The target is a bacterial polymerase nucleotidyl transferase domain-containing protein.

Target sequence: MEGLEKVVQELRVNSIEGEIWIDGSFVTEKMNPEDVDLVLRIAAQFYENATQTRREAVNWLASNLRNTHLCHSYYFMEWPEDHTNYWVGQYMYNYWMRQFGFSRSNEMKGIPVVVL

Starting binder: DYWREIKKELMQMFQEILAFAKSKEELKKLLKEFLDIIDDVIKEVNKSDDKEAKEDFEEFKSLVESVLKHLQ

Predicted starting complex, target first:
């Protein structure tokens, strides 16, 4: 949890807009400080039009934060409905929804979300 | 952790392909080449007998295949 809070704060300090989806056993009262998975959902336009500092913050998130923050962190982009990549974004959404929203036995589970 | 880091690297390559391909035709070409890389990783995962990693990489492959199929 402390590592996750530091990740969220770093993204907020850099004015990153989006959603952080969280996966792990902390929702079930089990503590596992070494294996927090998270994914940042961002608009592609936000990333493509972002300042260099904001792009660097997203790239930092995609770097290896396991040893410093106990996080395995990713991001994916989504595009508006009239963009040629719209369907790519929808496939990425479905992929992460399956990864975070279902157990290995295909039972639905909740996804904690932090809005930035 | 080893397979998670490999998956993270592949996901980053996928995002770069999506972001920087200059045309629909280049995107298709790069995704086909990327699928070959994923297949090589799956072969290595199969040798490890790690069922969870195998499921993870097969689901990731399916994602890439779905994107490529939709671009037809």
């Amino acid at each position: 949890m402390e590592g996750l809070e530091k990740v969220v704060q770093e993204l907020r300090v850099n004015s990153i807009e989006g959603e952080i989806w969280i996966d792990g056993s902390f929702v079930t009262e089990k503590m596992n400080p070494e294996d927090v998975d998270l994914v940042l959902r961002i608009a592609a336009q936000f990333y493509e039009n972002a300042t260099q500092t904001r792009r660097e913050a997203v790239n930092w998130l995609a770097s290896n934060l396991r040893n410093t923050h106990l996080c395995h962190s990713y991001y994916f982009m989504e595009w508006p409905e009239d963009h040629t990549n719209y369907w790519v974004g929808q496939y990425m959404y479905n992929y992460w929804m399956r990864q975070f929203g279902f157990s290995r036995s295909n039972e639905m589970k909740g996804i904690p979300v932090v809005v930035l | 952790d080893y397979w998670r880091e490999i998956k993270k690297e592949l996901m980053q390559m996928f995002q770069e392909i999506l972001a920087f391909a200059k045309s629909k035709e280049e995107l298709k070409k790069l995704l086909k080449e990327f699928l070959d890389i994923i297949d090589d990783v799956i072969k290595e995962v199969n040798k490890s007998d790690d069922k969870e990693a195998k499921e993870d990489f097969e689901e990731f492959k399916s994602l890439v295949e779905s994107v490529l199929k939709h671009l037809q």

All structures here are computed, and whether a change raises or lowers binding is a prediction that no measurement has confirmed.

## Trial 1: Positions 8 and 67

Lys8→Gln in the binder's first helix, together with Val67→Ile in its third, is predicted to be helpful. Gln8 gives up lysine's contact with target Ala62 but still hydrogen-bonds to the target backbone at Ser63 and Ser73, a job a neutral amide can do well. Ile67, like valine, rests against target Val88 and Tyr91, and binder Glu5 gains a salt bridge to target Arg66. The credit can't be divided, and both replacements enter the working design.

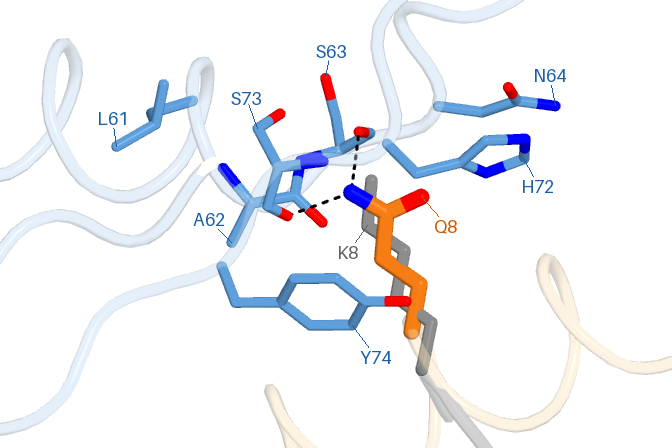
Lys8→Gln near target Ser63, Ser73 and Tyr74, with the old side chain gray, the new one orange and target residues blue. In every panel, a dashed line is a polar contact in that particular model; some don't hold up in repeat predictions, and the text doesn't count them.

## Trial 2: Positions 14 and 20

With Phe14→Gln and Phe20→Trp, the binder scores below the working design. Gln14 still meets target Met92, but offers a polar amide to a greasy neighbor. Trp20 only grazes target Tyr47 and Arg55, whereas phenylalanine sat against Tyr47. Either change could weaken the nonpolar fit, and neither is kept.

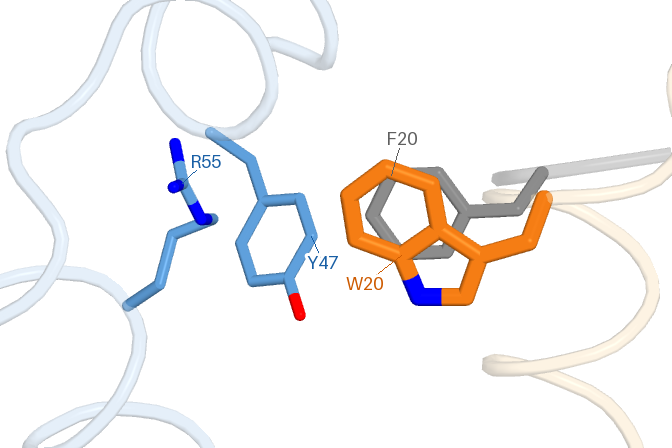
Phe20→Trp beside target Tyr47 and Arg55.

## Trial 3: Positions 8 and 70

Gln8→Asn plus His70→Met is predicted to be very harmful. No reliable bound arrangement emerges, so there are no new contacts to inspect. Asparagine may be too short for Gln8's bonds to the target backbone, while methionine removes a ring that lay against target Trp87 and Tyr91. Both are dropped.

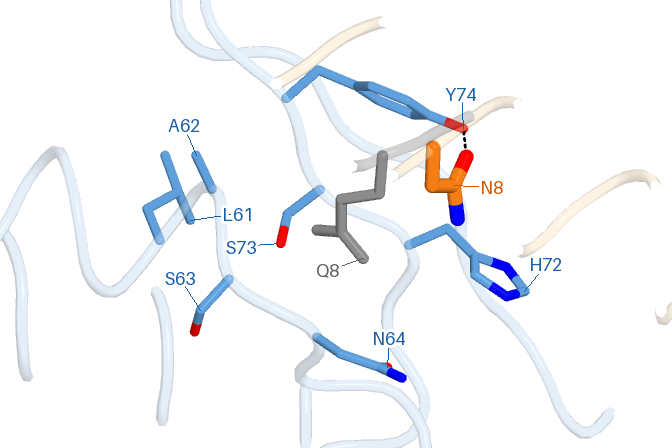
Gln8→Asn with target Ser63, Ser73 and Tyr74.

## Trial 4: Positions 15 and 52

Gln15→Val and Glu52→Tyr together look harmless in the prediction. Valine can't make glutamine's hydrogen bond to the backbone of target Tyr75, but it touches both that residue and Met77, so nonpolar contact may compensate. Tyr52 lies against target Arg104, as glutamate did. The working design stays as it is.

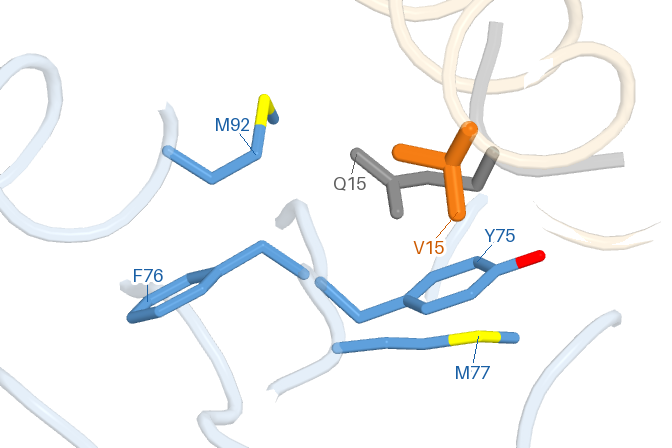
Gln15→Val next to target Tyr75, Phe76 and Met77.

## Trial 5: Position 11

Met11→Trp is expected to enhance affinity greatly. Methionine sat among target Tyr74, Tyr95 and Trp96. Tryptophan keeps those neighbors, reaches Met92 and hydrogen-bonds to the backbone of Tyr75. Its broad ring probably fills this aromatic pocket better, and its ring NH supplies a donor that methionine lacks.

Binder Gln15 meanwhile moves its hydrogen bond from target Tyr75 to the Met77 backbone and gains contact with Phe76. Binder Glu5 loses its salt bridge, evidently an affordable cost. Trp11 joins the working design.

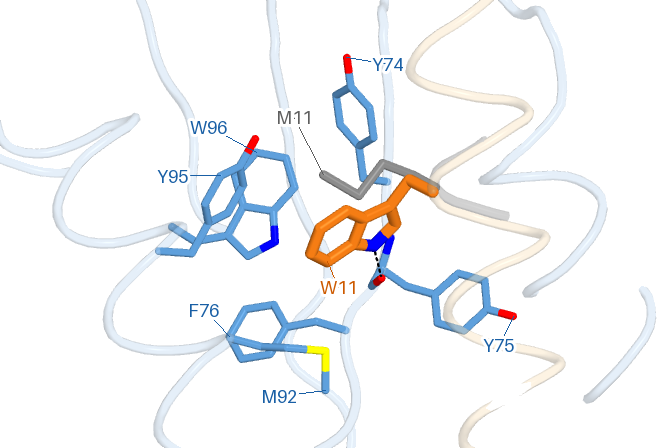
Met11→Trp among target Tyr74, Tyr75, Met92, Tyr95 and Trp96.

## Trial 6: Positions 5 and 19

The pair Glu5→Asp and Ala19→Val scores about level with the working design. Asp5 keeps a hydrogen bond to target Asn64, adds one to His72 and pairs with Arg66. Val19 extends alanine's contacts with target Tyr47 and Met77 to Glu48. The contacts don't explain why these additions bring no gain, and neither replacement is retained.

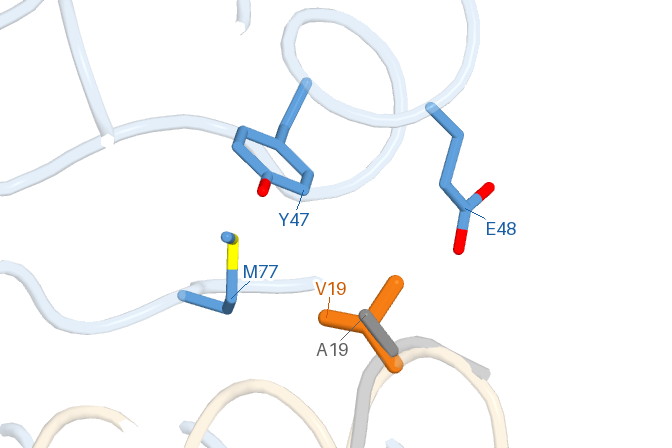
Ala19→Val facing target Tyr47, Glu48 and Met77.

## Trial 7: Positions 19 and 59

Ala19→Asp with Glu59→Lys is expected to reduce affinity sharply. Asp19 hardly engages target Tyr47 and Met77, plausibly because a carboxylate is ill suited to a largely nonpolar patch beside Glu48. Lys59 loses glutamate's hydrogen bond to target Gln99, and binder Gln15 loses its bond to the Met77 backbone. With both helices affected, the blame is unclear, and the pair is discarded.

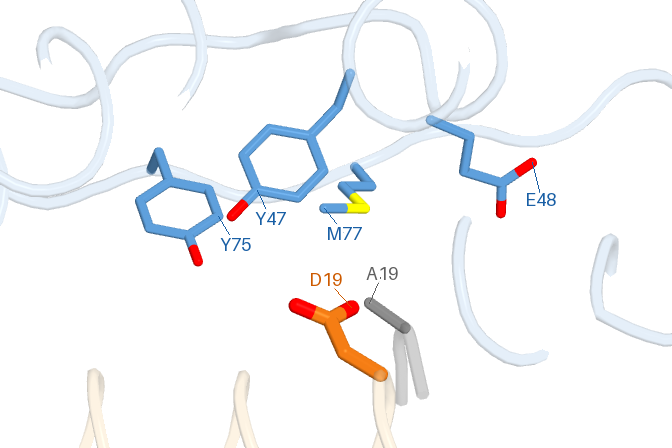
Ala19→Asp near target Tyr47, Glu48, Tyr75 and Met77.

## Trial 8: Position 15

On its own, Gln15→Arg scores far below the working design. Glutamine lay along target Tyr75, Phe76 and Met77 and bonded to the Met77 backbone, but arginine retains only Tyr75. Binder Trp11 and Leu18 also lose touch with target Met92. Since valine was tolerated earlier, the likely trouble is arginine's length and charge, more than the missing bond. Gln15 stays.

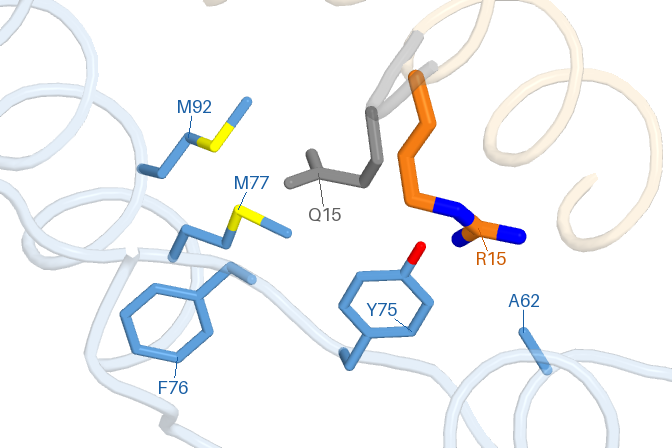
Gln15→Arg alongside target Tyr75, Phe76, Met77 and Met92.

## Trial 9: Positions 20 and 66

Phe20→Tyr combined with Ser66→Val is predicted to be harmless. Tyr20 preserves the ring contact with target Tyr47 and adds a hydrogen bond to Arg55, while Val66 meets target Tyr91 just as serine did. The new bond may be worth little if water can satisfy the same groups. Neither replacement is adopted.

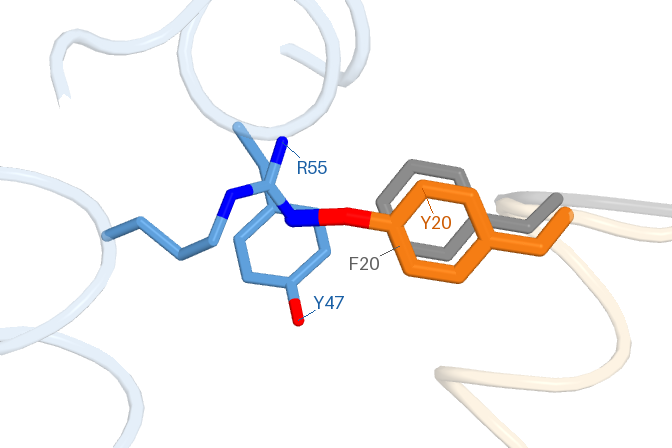
Phe20→Tyr with target Tyr47 and Arg55.

## Trial 10: Positions 1 and 4

Asp1→Glu and Arg4→Tyr are predicted to do substantial harm together. Glu1 loses aspartate's salt bridge to target Arg66. Arg4 paired with target Asp35 and Asp37 and hydrogen-bonded to His72, whereas Tyr4 simply leans against Asn64, Arg66 and His72. Further along, binder Lys7 and Gln15 lose their bonds to target Tyr95 and Met77. The damage may therefore come from a shifted helix as well as lost charge pairs. Both replacements are rejected.

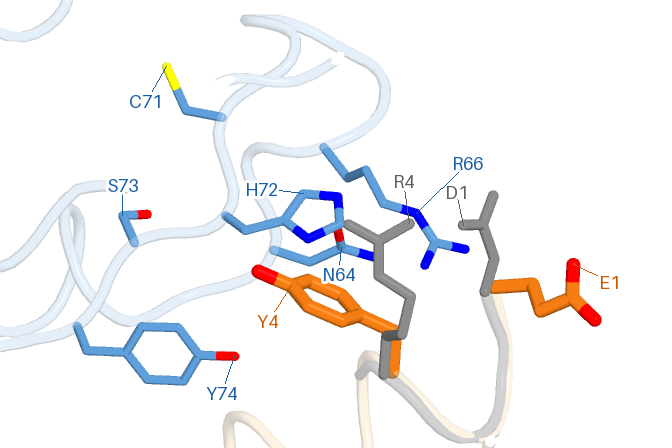
Arg4→Tyr and Asp1→Glu near target Asn64, Arg66 and His72, with the old binder laid onto the new pose.

## Trial 11: Positions 16 and 63

Making Glu16→Asp and Leu63→Ile puts the binder far below the working design. The direct contacts don't explain it: Asp16 still hydrogen-bonds to target Tyr47, and Ile63 still meets target Tyr91, Met92 and Tyr95. However, binder Lys7 and Trp11 both lose their hold on Tyr95. Isoleucine branches closer to the backbone and might disturb that cluster, though aspartate, a poor helix former, could also contribute. The pair is set aside.

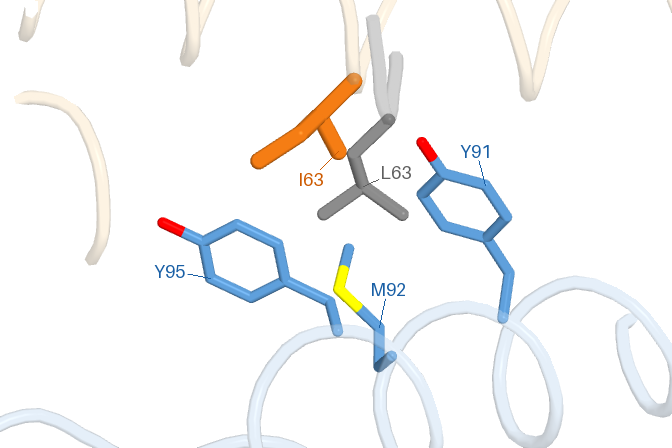
Leu63→Ile against target Tyr91, Met92 and Tyr95.

## Trial 12: Positions 8 and 59

Gln8→Asn, this time with Glu59→Asn, is expected to reduce affinity. Asn8 keeps the bond to the backbone of target Ser73 but loses Ser63, consistent with a side chain too short to bridge them. Asn59 fails to hold glutamate's hydrogen bond to target Gln99. Either loss could matter, and the working design is unchanged.

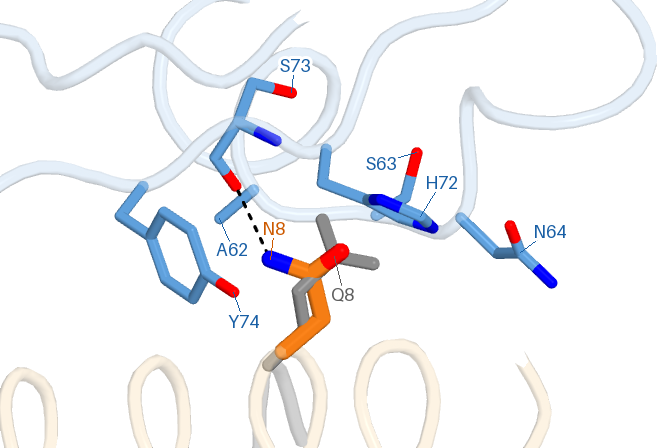
Gln8→Asn beside target Ser63, His72, Ser73 and Tyr74.

## Trial 13: Position 55

Glu55→Leu makes no appreciable difference to predicted affinity. Both side chains only brush target Arg104, so the salt bridge that Glu55 made in the starting binder has already faded. This position seems peripheral, and glutamate remains.

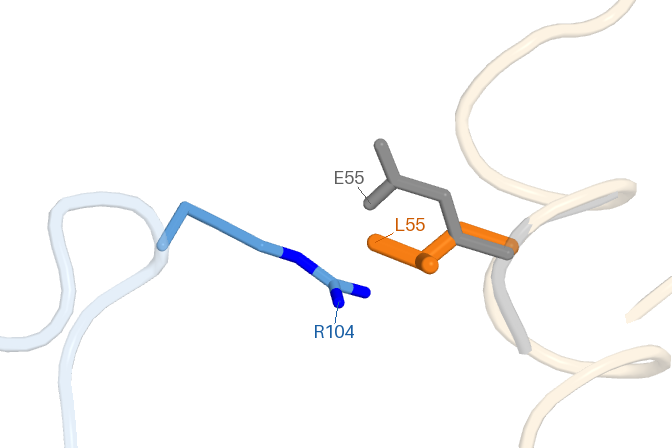
Glu55→Leu near target Arg104.

## Trial 14: Positions 18 and 19

With Leu18→Ala and Ala19→Leu, the binder scores above the working design. Position 18 gives up target Val88 and Met92, instead touching Trp79 and hydrogen-bonding through its own backbone to Asn85. Leu19 keeps target Tyr47 and Met77 and extends to Ala44 and Glu48, while binder Gln15 picks up Met92.

Moving bulk along by a residue may let the helix settle better and cover more nonpolar surface, even though binder Phe20 loses target Tyr47. Neither replacement is tested alone, and both are carried forward.

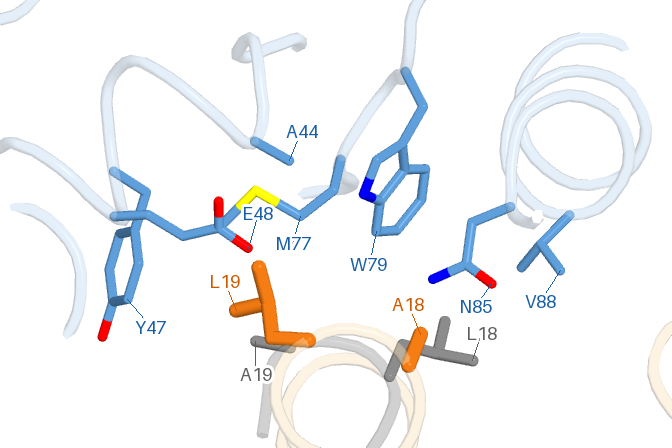
Leu18→Ala and Ala19→Leu amid target Ala44, Tyr47, Glu48, Met77, Trp79 and Asn85.

## Trial 15: Positions 4 and 56

Arg4→Ser together with Asp56→Ile is predicted to be harmful. Ser4 still touches target His72 but loses arginine's hydrogen bond to it and the salt bridge to Asp37. Asp56 was only marginally in contact, and Ile56 finds no lasting partner on the target. The thinner contact at position 4 is a plausible cause, though isoleucine could affect the binder's own helix. Neither is kept.

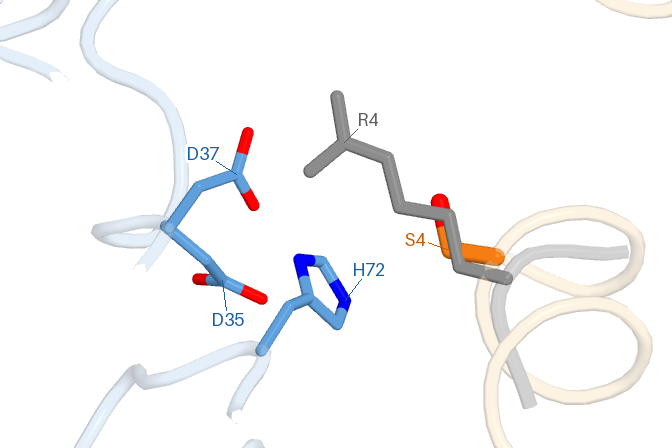
Arg4→Ser with target Asp35, Asp37 and His72.

## Trial 16: Position 59

Glu59→Ser scores about the same as the working design. Serine maintains the hydrogen bond to target Gln99, so a negative charge appears unnecessary here. Lysine and asparagine both lost that bond in poorer designs, which hints that it matters, though each came with another replacement. Glu59 is retained.

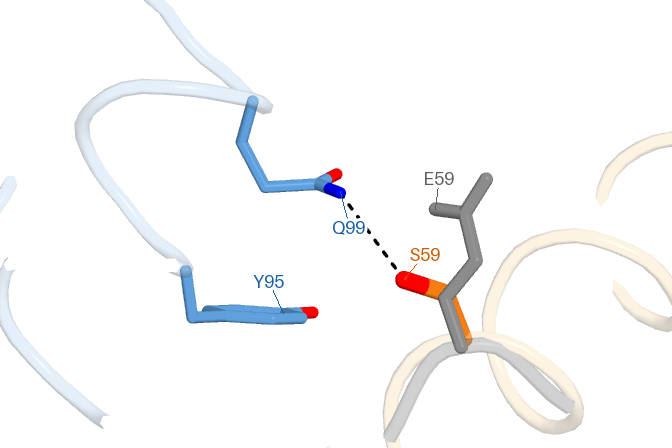
Glu59→Ser beside target Tyr95 and Gln99.

## Trial 17: Positions 4 and 19

Arg4→His with Leu19→Phe is predicted to be harmless. His4 rests against target His72 without arginine's hydrogen bond or its salt bridge to Asp37. Phe19 holds target Tyr47, Glu48 and Met77 but not Ala44. Binder Gln12 and His70 gain hydrogen bonds to target Asn59 and Tyr91, perhaps offsetting those losses. The salt bridge thus seems dispensable in this combination, and lost charge alone may not explain the tyrosine and serine results. The working design is left as it is.

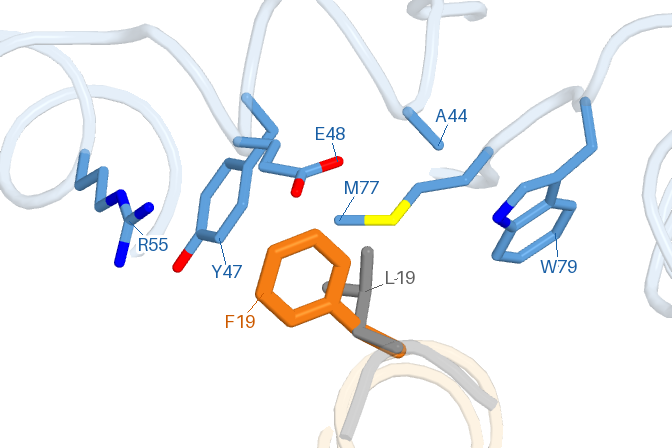
Leu19→Phe among target Ala44, Tyr47, Glu48 and Met77.

## What the predictions favor

The best design overall comes from trial 14. It carries Lys8→Gln, Met11→Trp, Leu18→Ala, Ala19→Leu and Val67→Ile, and scores far above the starting binder, with a confidently modelled interface.

Final binder: DYWREIKQELWQMFQEIALFAKSKEELKKLLKEFLDIIDDVIKEVNKSDDKEAKEDFEEFKSLVESILKHLQ

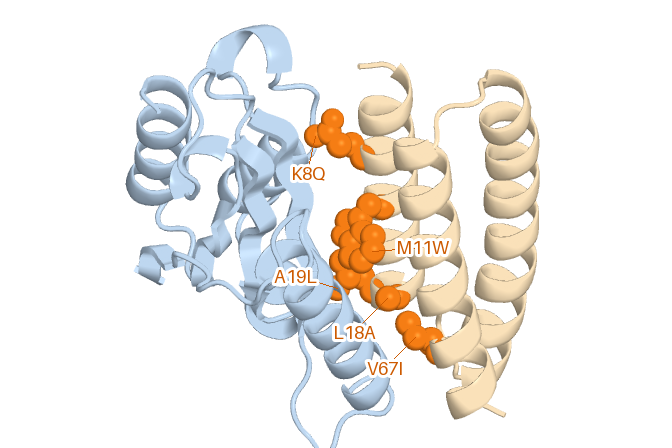
The whole final complex, with the target pale blue, the binder pale orange and side chains that differ from the start as orange spheres.

The predictions most clearly favor tryptophan at binder position 11, filling the pocket of target Tyr74, Phe76, Met92, Tyr95 and Trp96 while bonding to the Tyr75 backbone. On the same helix, they favor glutamine at 8 to reach the target backbone, and glutamine at 15, where valine is also tolerated. Small Ala18 works well beside Leu19, whose patch around target Tyr47 and Met77 accepts several nonpolar side chains. Arg4 suits target Asp37 and His72, although histidine can stand in when paired with Phe19.

On the third helix, the favored design sets Leu63, Ile67 and His70 against the target helix bearing Trp87, Val88, Tyr91 and Tyr95. Glutamate or serine at 59 supplies a hydrogen bond to target Gln99.

The clearest thing to avoid is arginine at 15. Paired replacements also cast doubt on asparagine at 8, aspartate at 19, tyrosine or serine at 4, lysine or asparagine at 59, and even the conservative combination of Asp16 and Ile63. Extra polar contacts at the edges bring little predicted benefit, so preserving the fit around the aromatic pocket comes first.